Student: The target is the addiction module toxin RelE from Planctomycetota: MAYRVEIDRQALKVMAGLPNKIQRQIAERIDSLADDPFPPDAEQIKGQVDIRRIRSGDYRIAYTIRKNILCVLVLRIGDRKDFYRYFDR

The starting antibody Fv, numbered sequentially along each chain, is: VH: EVQLQQSGAELVRPGASVKLSCTASGFTITKYYMHWVKQRPEQGLEWIGRIYPGDGNTEYDPSFQGKATITADTSSNTAYLELSSLTSEDTAVYYCTRNPYRFGIGLAYWGQGTSVTVSS VL: DIQMTQSPASLSASVGETVTITCRASGNIDGFLAWYQQKQGKSPQLLVYNAKVLEDGVPSRFSGSGSGTQYSLKINSLQPEDFGSYYCQHADQYSPYTFGGGTKLEVK

This is the structural model for those sequences.
Amino acid sequence: MAYRVEIDRQALKVMAGLPNKIQRQIAERIDSLADDPFPPDAEQIKGQVDIRRIRSGDYRIAYTIRKNILCVLVLRIGDRKDFYRYFDR
Amino acid sequence: EVQLQQSGAELVRPGASVKLSCTASGFTITKYYMHWVKQRPEQGLEWIGRIYPGDGNTEYDPSFQGKATITADTSSNTAYLELSSLTSEDTAVYYCTRNPYRFGIGLAYWGQGTSVTVSS
Amino acid sequence: DIQMTQSPASLSASVGETVTITCRASGNIDGFLAWYQQKQGKSPQLLVYNAKVLEDGVPSRFSGSGSGTQYSLKINSLQPEDFGSYYCQHADQYSPYTFGGGTKLEVK
């Protein structure tokens, strides 16, 4: 079963500012979520309802799954150092 | 290995309709947006619209509303562009194309184009 | 409703020259811009997406730049195979795609 992928505008903007190789790596990780939104490294973000994150090198990708419309929504992309700051508030 | 094979050239009369096809290989069209682009002789590219065959949703540039109808047949892995009420303004090459990923960031894979000539 | 204004419409240059093609958006597009090359009689080919990311296989003499409403494609040291037409495109997941009017790059 394949999911449609949507990326929040600000997350896509962050990705577009990264070096070319990193952008491709992140894009490929996001693309793979369409086939399997529950990869082995996916973890629920503490204190957040139905938000998961996966890794691509030093970067983290937060997303949610809307099963009723078969959609994966990417919410945030960030360096691991800054990524959890968004969720701490 | 991703390929988009388009149907052959069309010579049609004004007022008729035509239905162009784009058969995909190397991927399943239900997983991607499929786009159509028009190019009139010696002119630029015009985005017509797209379909997500997985749920059938379509989107059109406002200038093609009522002119173009995009459909897909998932069993044959084929997208279609139907053009109605043809005029000389519809004489063009029509391309099908796909994004590089399952989300939109440009148009990476292109069919060879289908020439449509509308002549009286 | 973003409109893309591309300039120049045509450009003559010699092999070895460096050229720049510009594209202006009617509103902020946040770097969601692609560049395409179309050689005579061929389908367009994606060169750049997200303003600056080169598609695989595109020579490094091509580079994209810009932000907000102003974007450029630069071709360093033109090669014979670089002559043809170039198009910019606003390519945002949430908006209709819009092409610029194109630039025809001809050999001088």

Tutor: Every structure and binding effect here is a prediction from modelled interfaces, not a measurement.

Student: What's the binding verdict on VH K31Y + VL F32E?

Tutor: Indifferent: no real change is predicted. VH position 31 trades a salt bridge with the target's D35 for contact with its M1 and A2. VL E32 only grazes the target's R9 and L12, where phenylalanine rested against both and K13. Gains and losses may cancel.

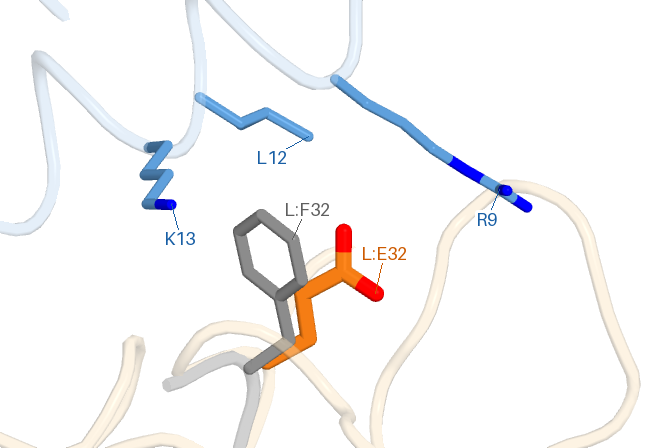
VL F32E beside the target's R9, L12 and K13, with the old side chain gray, the new one orange and target residues blue. In every panel, a dashed line is a polar contact in that particular model; the discussion ignores those that don't recur across predictions.

Student: Is VL L54W tolerated without loss of affinity?

Tutor: Yes, with predicted affinity about unchanged. This CDR-L2 leucine skims the target's N20 and R24. The tryptophan hydrogen-bonds to R24 through its backbone, so the large ring seems to add little.

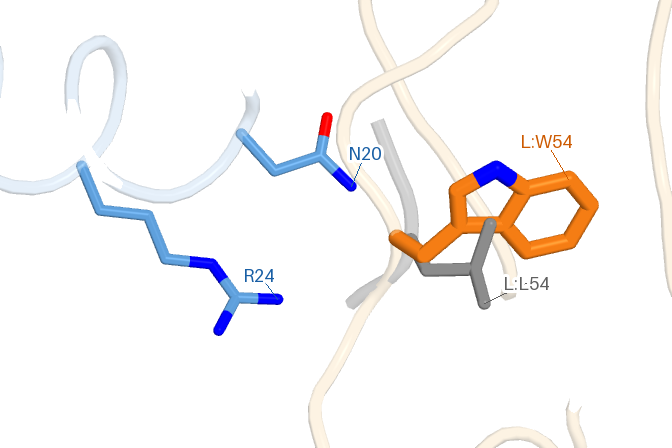
VL L54W near the target's N20 and R24.

Student: What happens to binding with VH Y101V + R102I?

Tutor: It probably deteriorates sharply, and the variant cannot be placed reliably. In the incumbent's CDR-H3, Y101 lies against the target's A27 and D31, while R102 forms salt bridges with its D31 and D35. Smaller aliphatic residues can replace neither the ring nor the charge, though their separate costs are unknown.

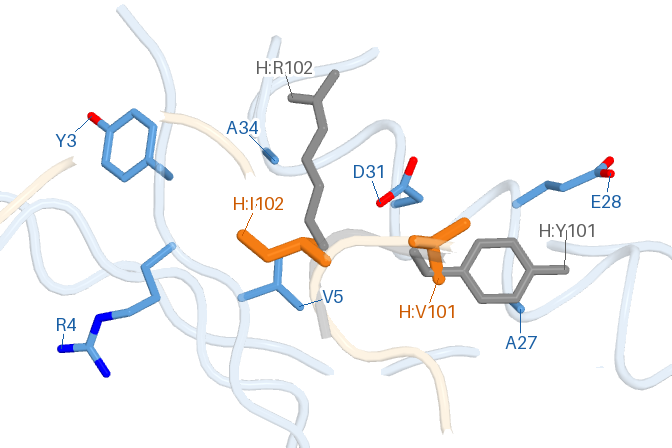
VH Y101V + R102I laid onto the incumbent's pose, near the target's A27, D31 and A34.

Student: What's the verdict on VL N50R?

Tutor: Unfavorable: weaker predicted binding. Both side chains touch the target's A16, but VL Q93 loses a hydrogen bond to the backbone of the target's V5. A long cation may sit poorly near the target's K13, though the contacts don't settle the cause.

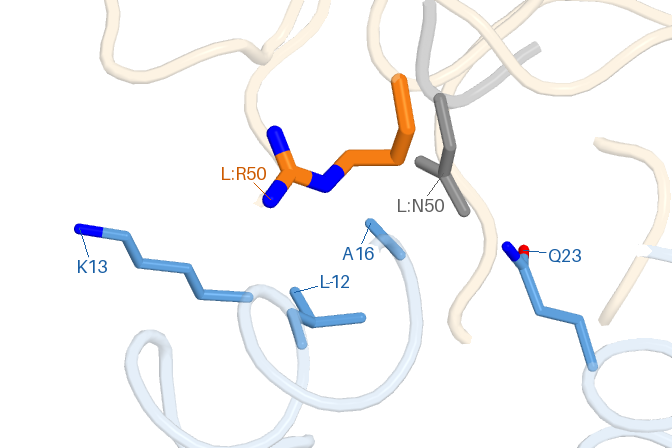
VL N50R with the target's L12, K13, A16 and Q23.

Student: Is VH I105M + VL D30E tolerated?

Tutor: Yes, with computed affinity level. VH M105 reaches the target's M15, whereas isoleucine only brushed its L12. VL E30 keeps the salt bridge to the target's R9 but loses the one to K13, and VL D56 loses its pairing with the target's R24. Extra packing may offset those losses.

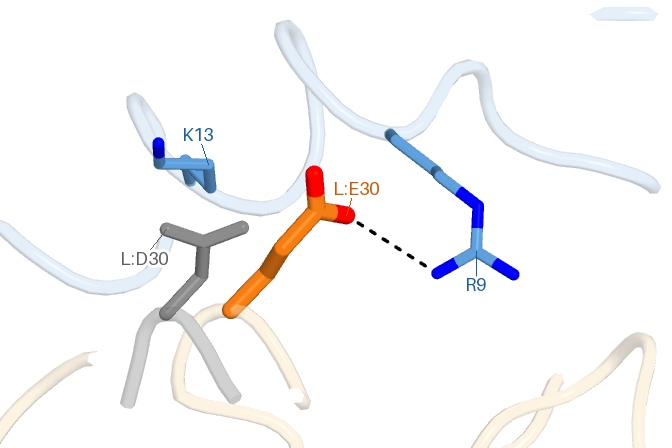
VL D30E facing the target's R9 and K13.

Student: What happens with VH K31I alone?

Tutor: Binding probably improves, and this becomes the incumbent. The CDR-H1 residue gives up its salt bridge to the target's D35 and settles against A2. VH Y101 and F103 gain contact with the target's E28 and D31, respectively. A compact hydrophobe apparently suits this spot, perhaps because VH R102 already pairs with D35.

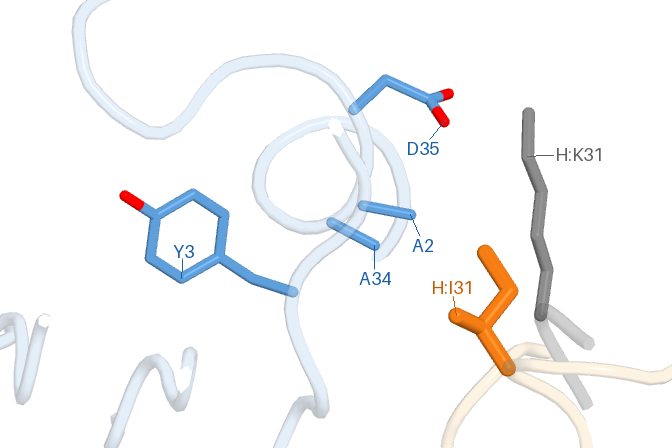
VH K31I among the target's A2, Y3, A34 and D35.

Student: What's the verdict on VH Y33S + D55N?

Tutor: Unfavorable: much weaker predicted binding. VH Y33 hydrogen-bonds to the target's R4, and VH D55 forms a salt bridge with it. Serine falls short, neutral asparagine hardly reaches it, and VH Y52 loses contact too. Dismantling this cradle around the arginine is the likely cost.

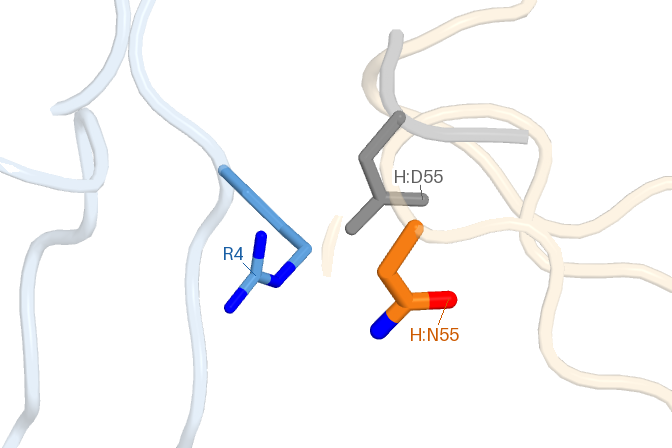
VH D55N beside the target's R4.

Student: Is VH D55L + VL D30S tolerated?

Tutor: No, predicted affinity falls steeply. VH L55 still touches the target's R4, and VL S30 its K13, but the salt bridges to R4, R9 and K13 vanish, along with VH Y33's hydrogen bond. Touch alone seems a poor substitute for charge pairing.

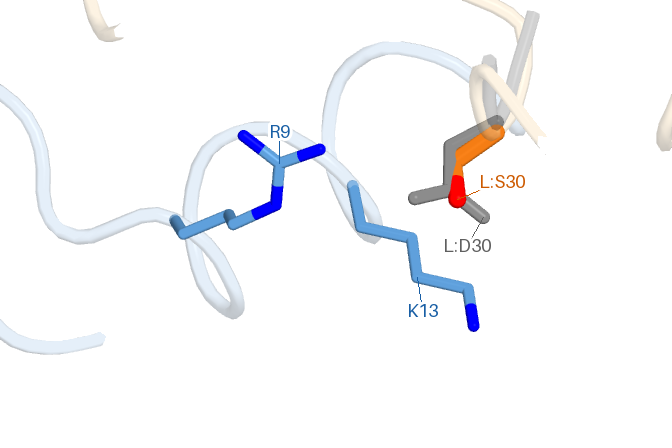
VL D30S with the target's R9 and K13.

Student: What happens with VL Y49W + D92Q?

Tutor: Binding probably improves, so both mutations join the incumbent. At framework position 49, tyrosine only grazes the target's R24, while the broader tryptophan lies against Q23 and R24. VL Q92 surrenders a salt bridge to the target's R9. The added packing may outweigh that, but neither mutation is seen alone.

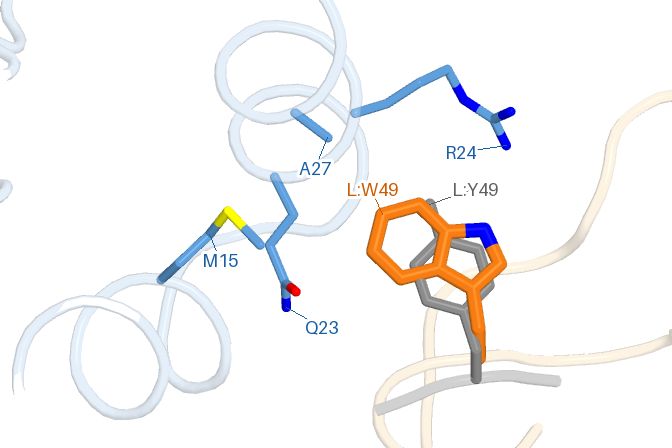
VL Y49W near the target's M15, Q23, R24 and A27.

Student: What's the verdict on VL V53I + Y94D?

Tutor: Unfavorable: far weaker modelled binding. VL I53 keeps the target's Q23 but loses N20, and VL W49 loses its hold on Q23 and R24. VL Y94 touches the target's I7 and hydrogen-bonds to its backbone; aspartate instead puts negative charge near the target's E6. Both repulsion and disturbed packing could contribute.

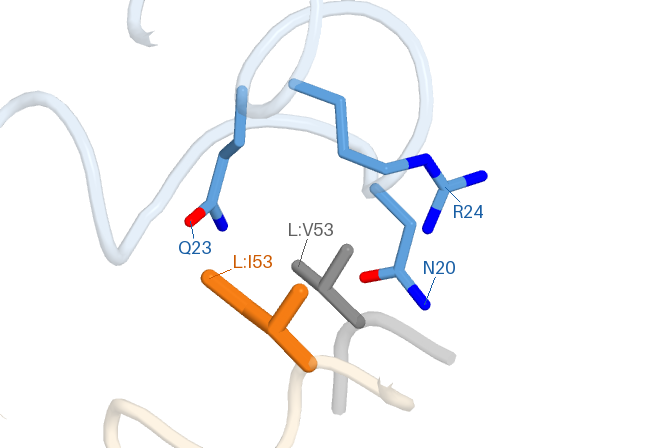
VL V53I beside the target's N20, Q23 and R24.

Student: Is VH I31L + R102Y tolerated?

Tutor: No, a large loss of affinity is predicted. VH L31 still meets the target's A2. VH Y102 touches the target's V5, D31 and A34 and hydrogen-bonds to D35, but cannot form arginine's salt bridges with D31 and D35. That missing charge is the likelier culprit.

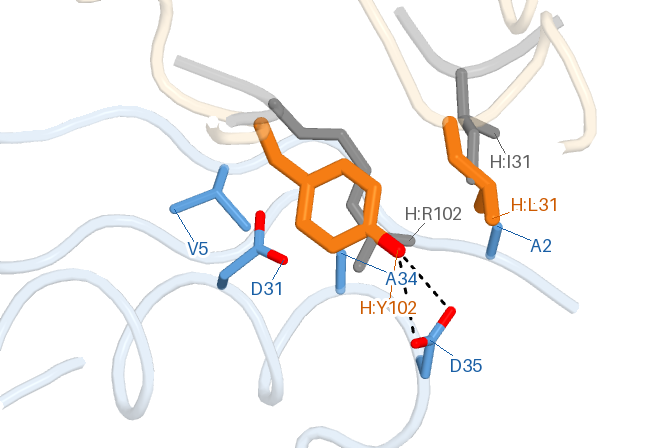
VH I31L + R102Y with the target's A2, V5, D31, A34 and D35.

Student: What happens with VH I105L + VL F32L?

Tutor: Binding probably improves, giving a new incumbent. VH L105 brushes the target's L12 and M15, where isoleucine had no steady contact. VL L32 keeps the target's R9 and L12 but releases K13 and A16. VL W49 gains the target's M15 and VL Q92 hydrogen-bonds to its R9, while VL Q93 and Y94 let go of its I7. The leucines may let the helix seat better, though the contacts are mixed.

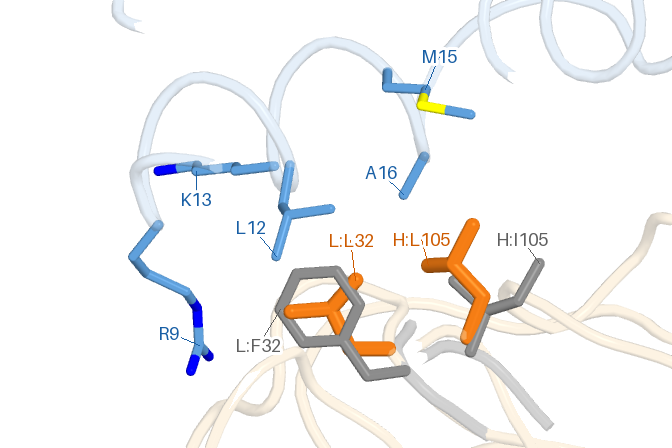
VH I105L + VL F32L along the target's R9, L12, K13, M15 and A16.

Student: What's the verdict on VH L105D + VL D30G?

Tutor: Unfavorable: much weaker computed binding. Glycine removes the VL salt bridges to the target's R9 and K13. VH D105 brings charge beside the target's nonpolar M15, which VL W49 no longer contacts. Either could be costly.

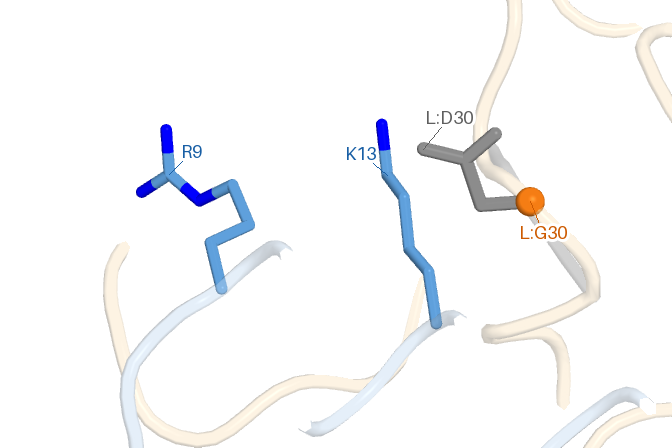
VL D30G near the target's R9 and K13.

Student: Is VL S95E tolerated?

Tutor: Yes, with predicted affinity about the same. Neither side chain makes lasting contact. VL Q93 and Y94 regain the target's I7 while VL Q92 loses its hydrogen bond to R9, apparently an even exchange.

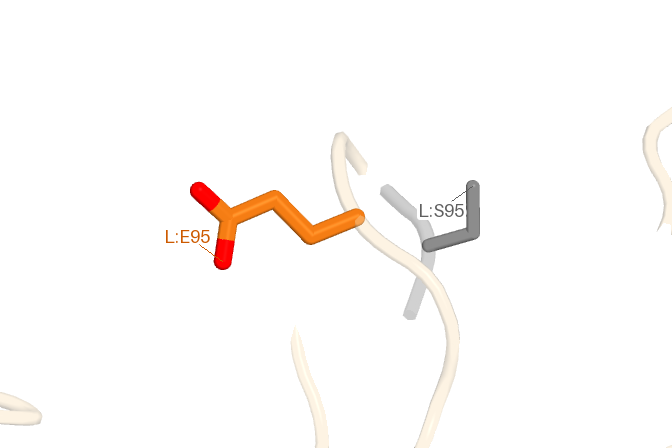
VL S95E, with no target residue close enough to draw.

Student: What happens with VH N99D + VL L54I?

Tutor: Binding probably stays level. VH position 99 has no stable target contact either way. VL I54 gains a backbone hydrogen bond to the target's R24, as tryptophan did, again without evident benefit.

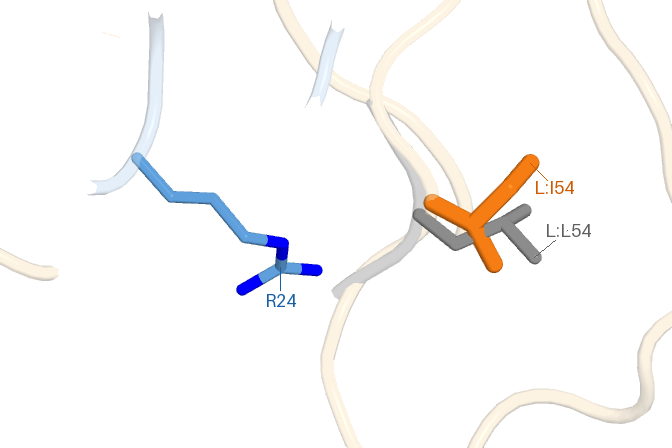
VL L54I beside the target's R24.

Student: What's the verdict on VL L54I + S95E?

Tutor: Indifferent: no real change is expected. The backbone bond to the target's R24 reappears, and VL E95 only skims its R9 without forming a salt bridge. Both side chains seem peripheral.

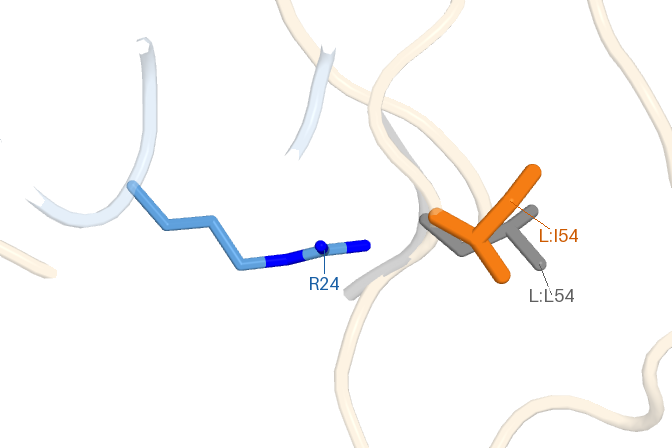
VL L54I and the target's R24.

Student: Is VL W49F + L54P tolerated?

Tutor: Yes, predicted affinity holds. VL F49 loses the target's M15 and only grazes Q23 and R24, while VL P54 stays marginal, like leucine. The contacts don't explain why less packing costs so little, which cautions against crediting tryptophan alone for the earlier gain.

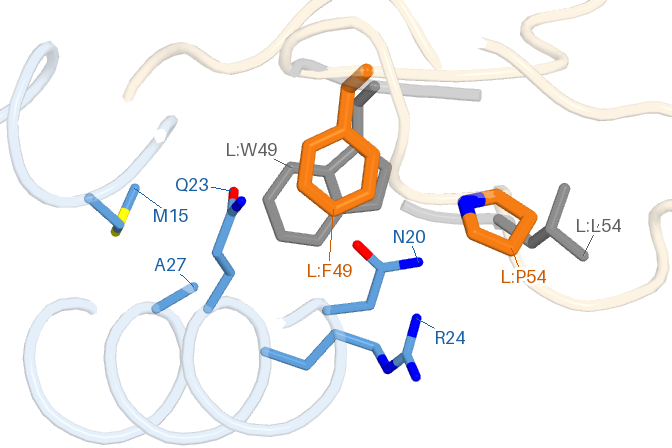
VL W49F + L54P near the target's M15, N20, Q23, R24 and A27.

Student: Which design comes out best overall?

Tutor: The incumbent carrying VH K31I + I105L and VL F32L + Y49W + D92Q, predicted to bind far better than the start, with a confidently modelled interface: VH: EVQLQQSGAELVRPGASVKLSCTASGFTITIYYMHWVKQRPEQGLEWIGRIYPGDGNTEYDPSFQGKATITADTSSNTAYLELSSLTSEDTAVYYCTRNPYRFGLGLAYWGQGTSVTVSS VL: DIQMTQSPASLSASVGETVTITCRASGNIDGLLAWYQQKQGKSPQLLVWNAKVLEDGVPSRFSGSGSGTQYSLKINSLQPEDFGSYYCQHAQQYSPYTFGGGTKLEVK

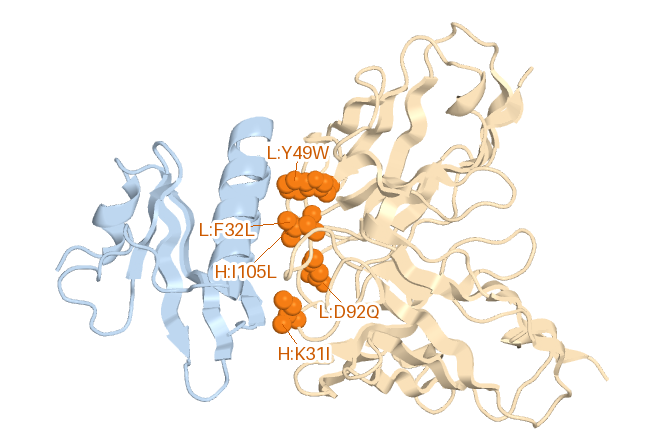
The final complex, with the target pale blue, the binder pale orange and side chains that differ from the start as orange spheres.

Student: So what does this target want from a binder?

Tutor: The predictions favor matched charges around a nonpolar center. That means arginine at VH 102 for the target's D31 and D35, aspartate at VH 55 with VH Y33 and Y52 around its R4, and an acid at VL 30 for its R9 and K13. The evidence for these comes from paired mutations. VH Y101 and F103 cover the target's A27 and D31, with F103 also reaching V5, I7 and I30, although F103 is never varied.

Around that core, the predictions favor isoleucine at VH 31 against the target's A2, leucines at VH 105 and VL 32 near its L12, and an aromatic at VL 49. Not every salt bridge needs keeping: the best design does without those from VH 31 and VL 92. VL 54 and 95 look permissive.

They argue against neutralizing the core charges, placing arginine at VL 50, and, less certainly, putting acids beside the target's E6 or M15.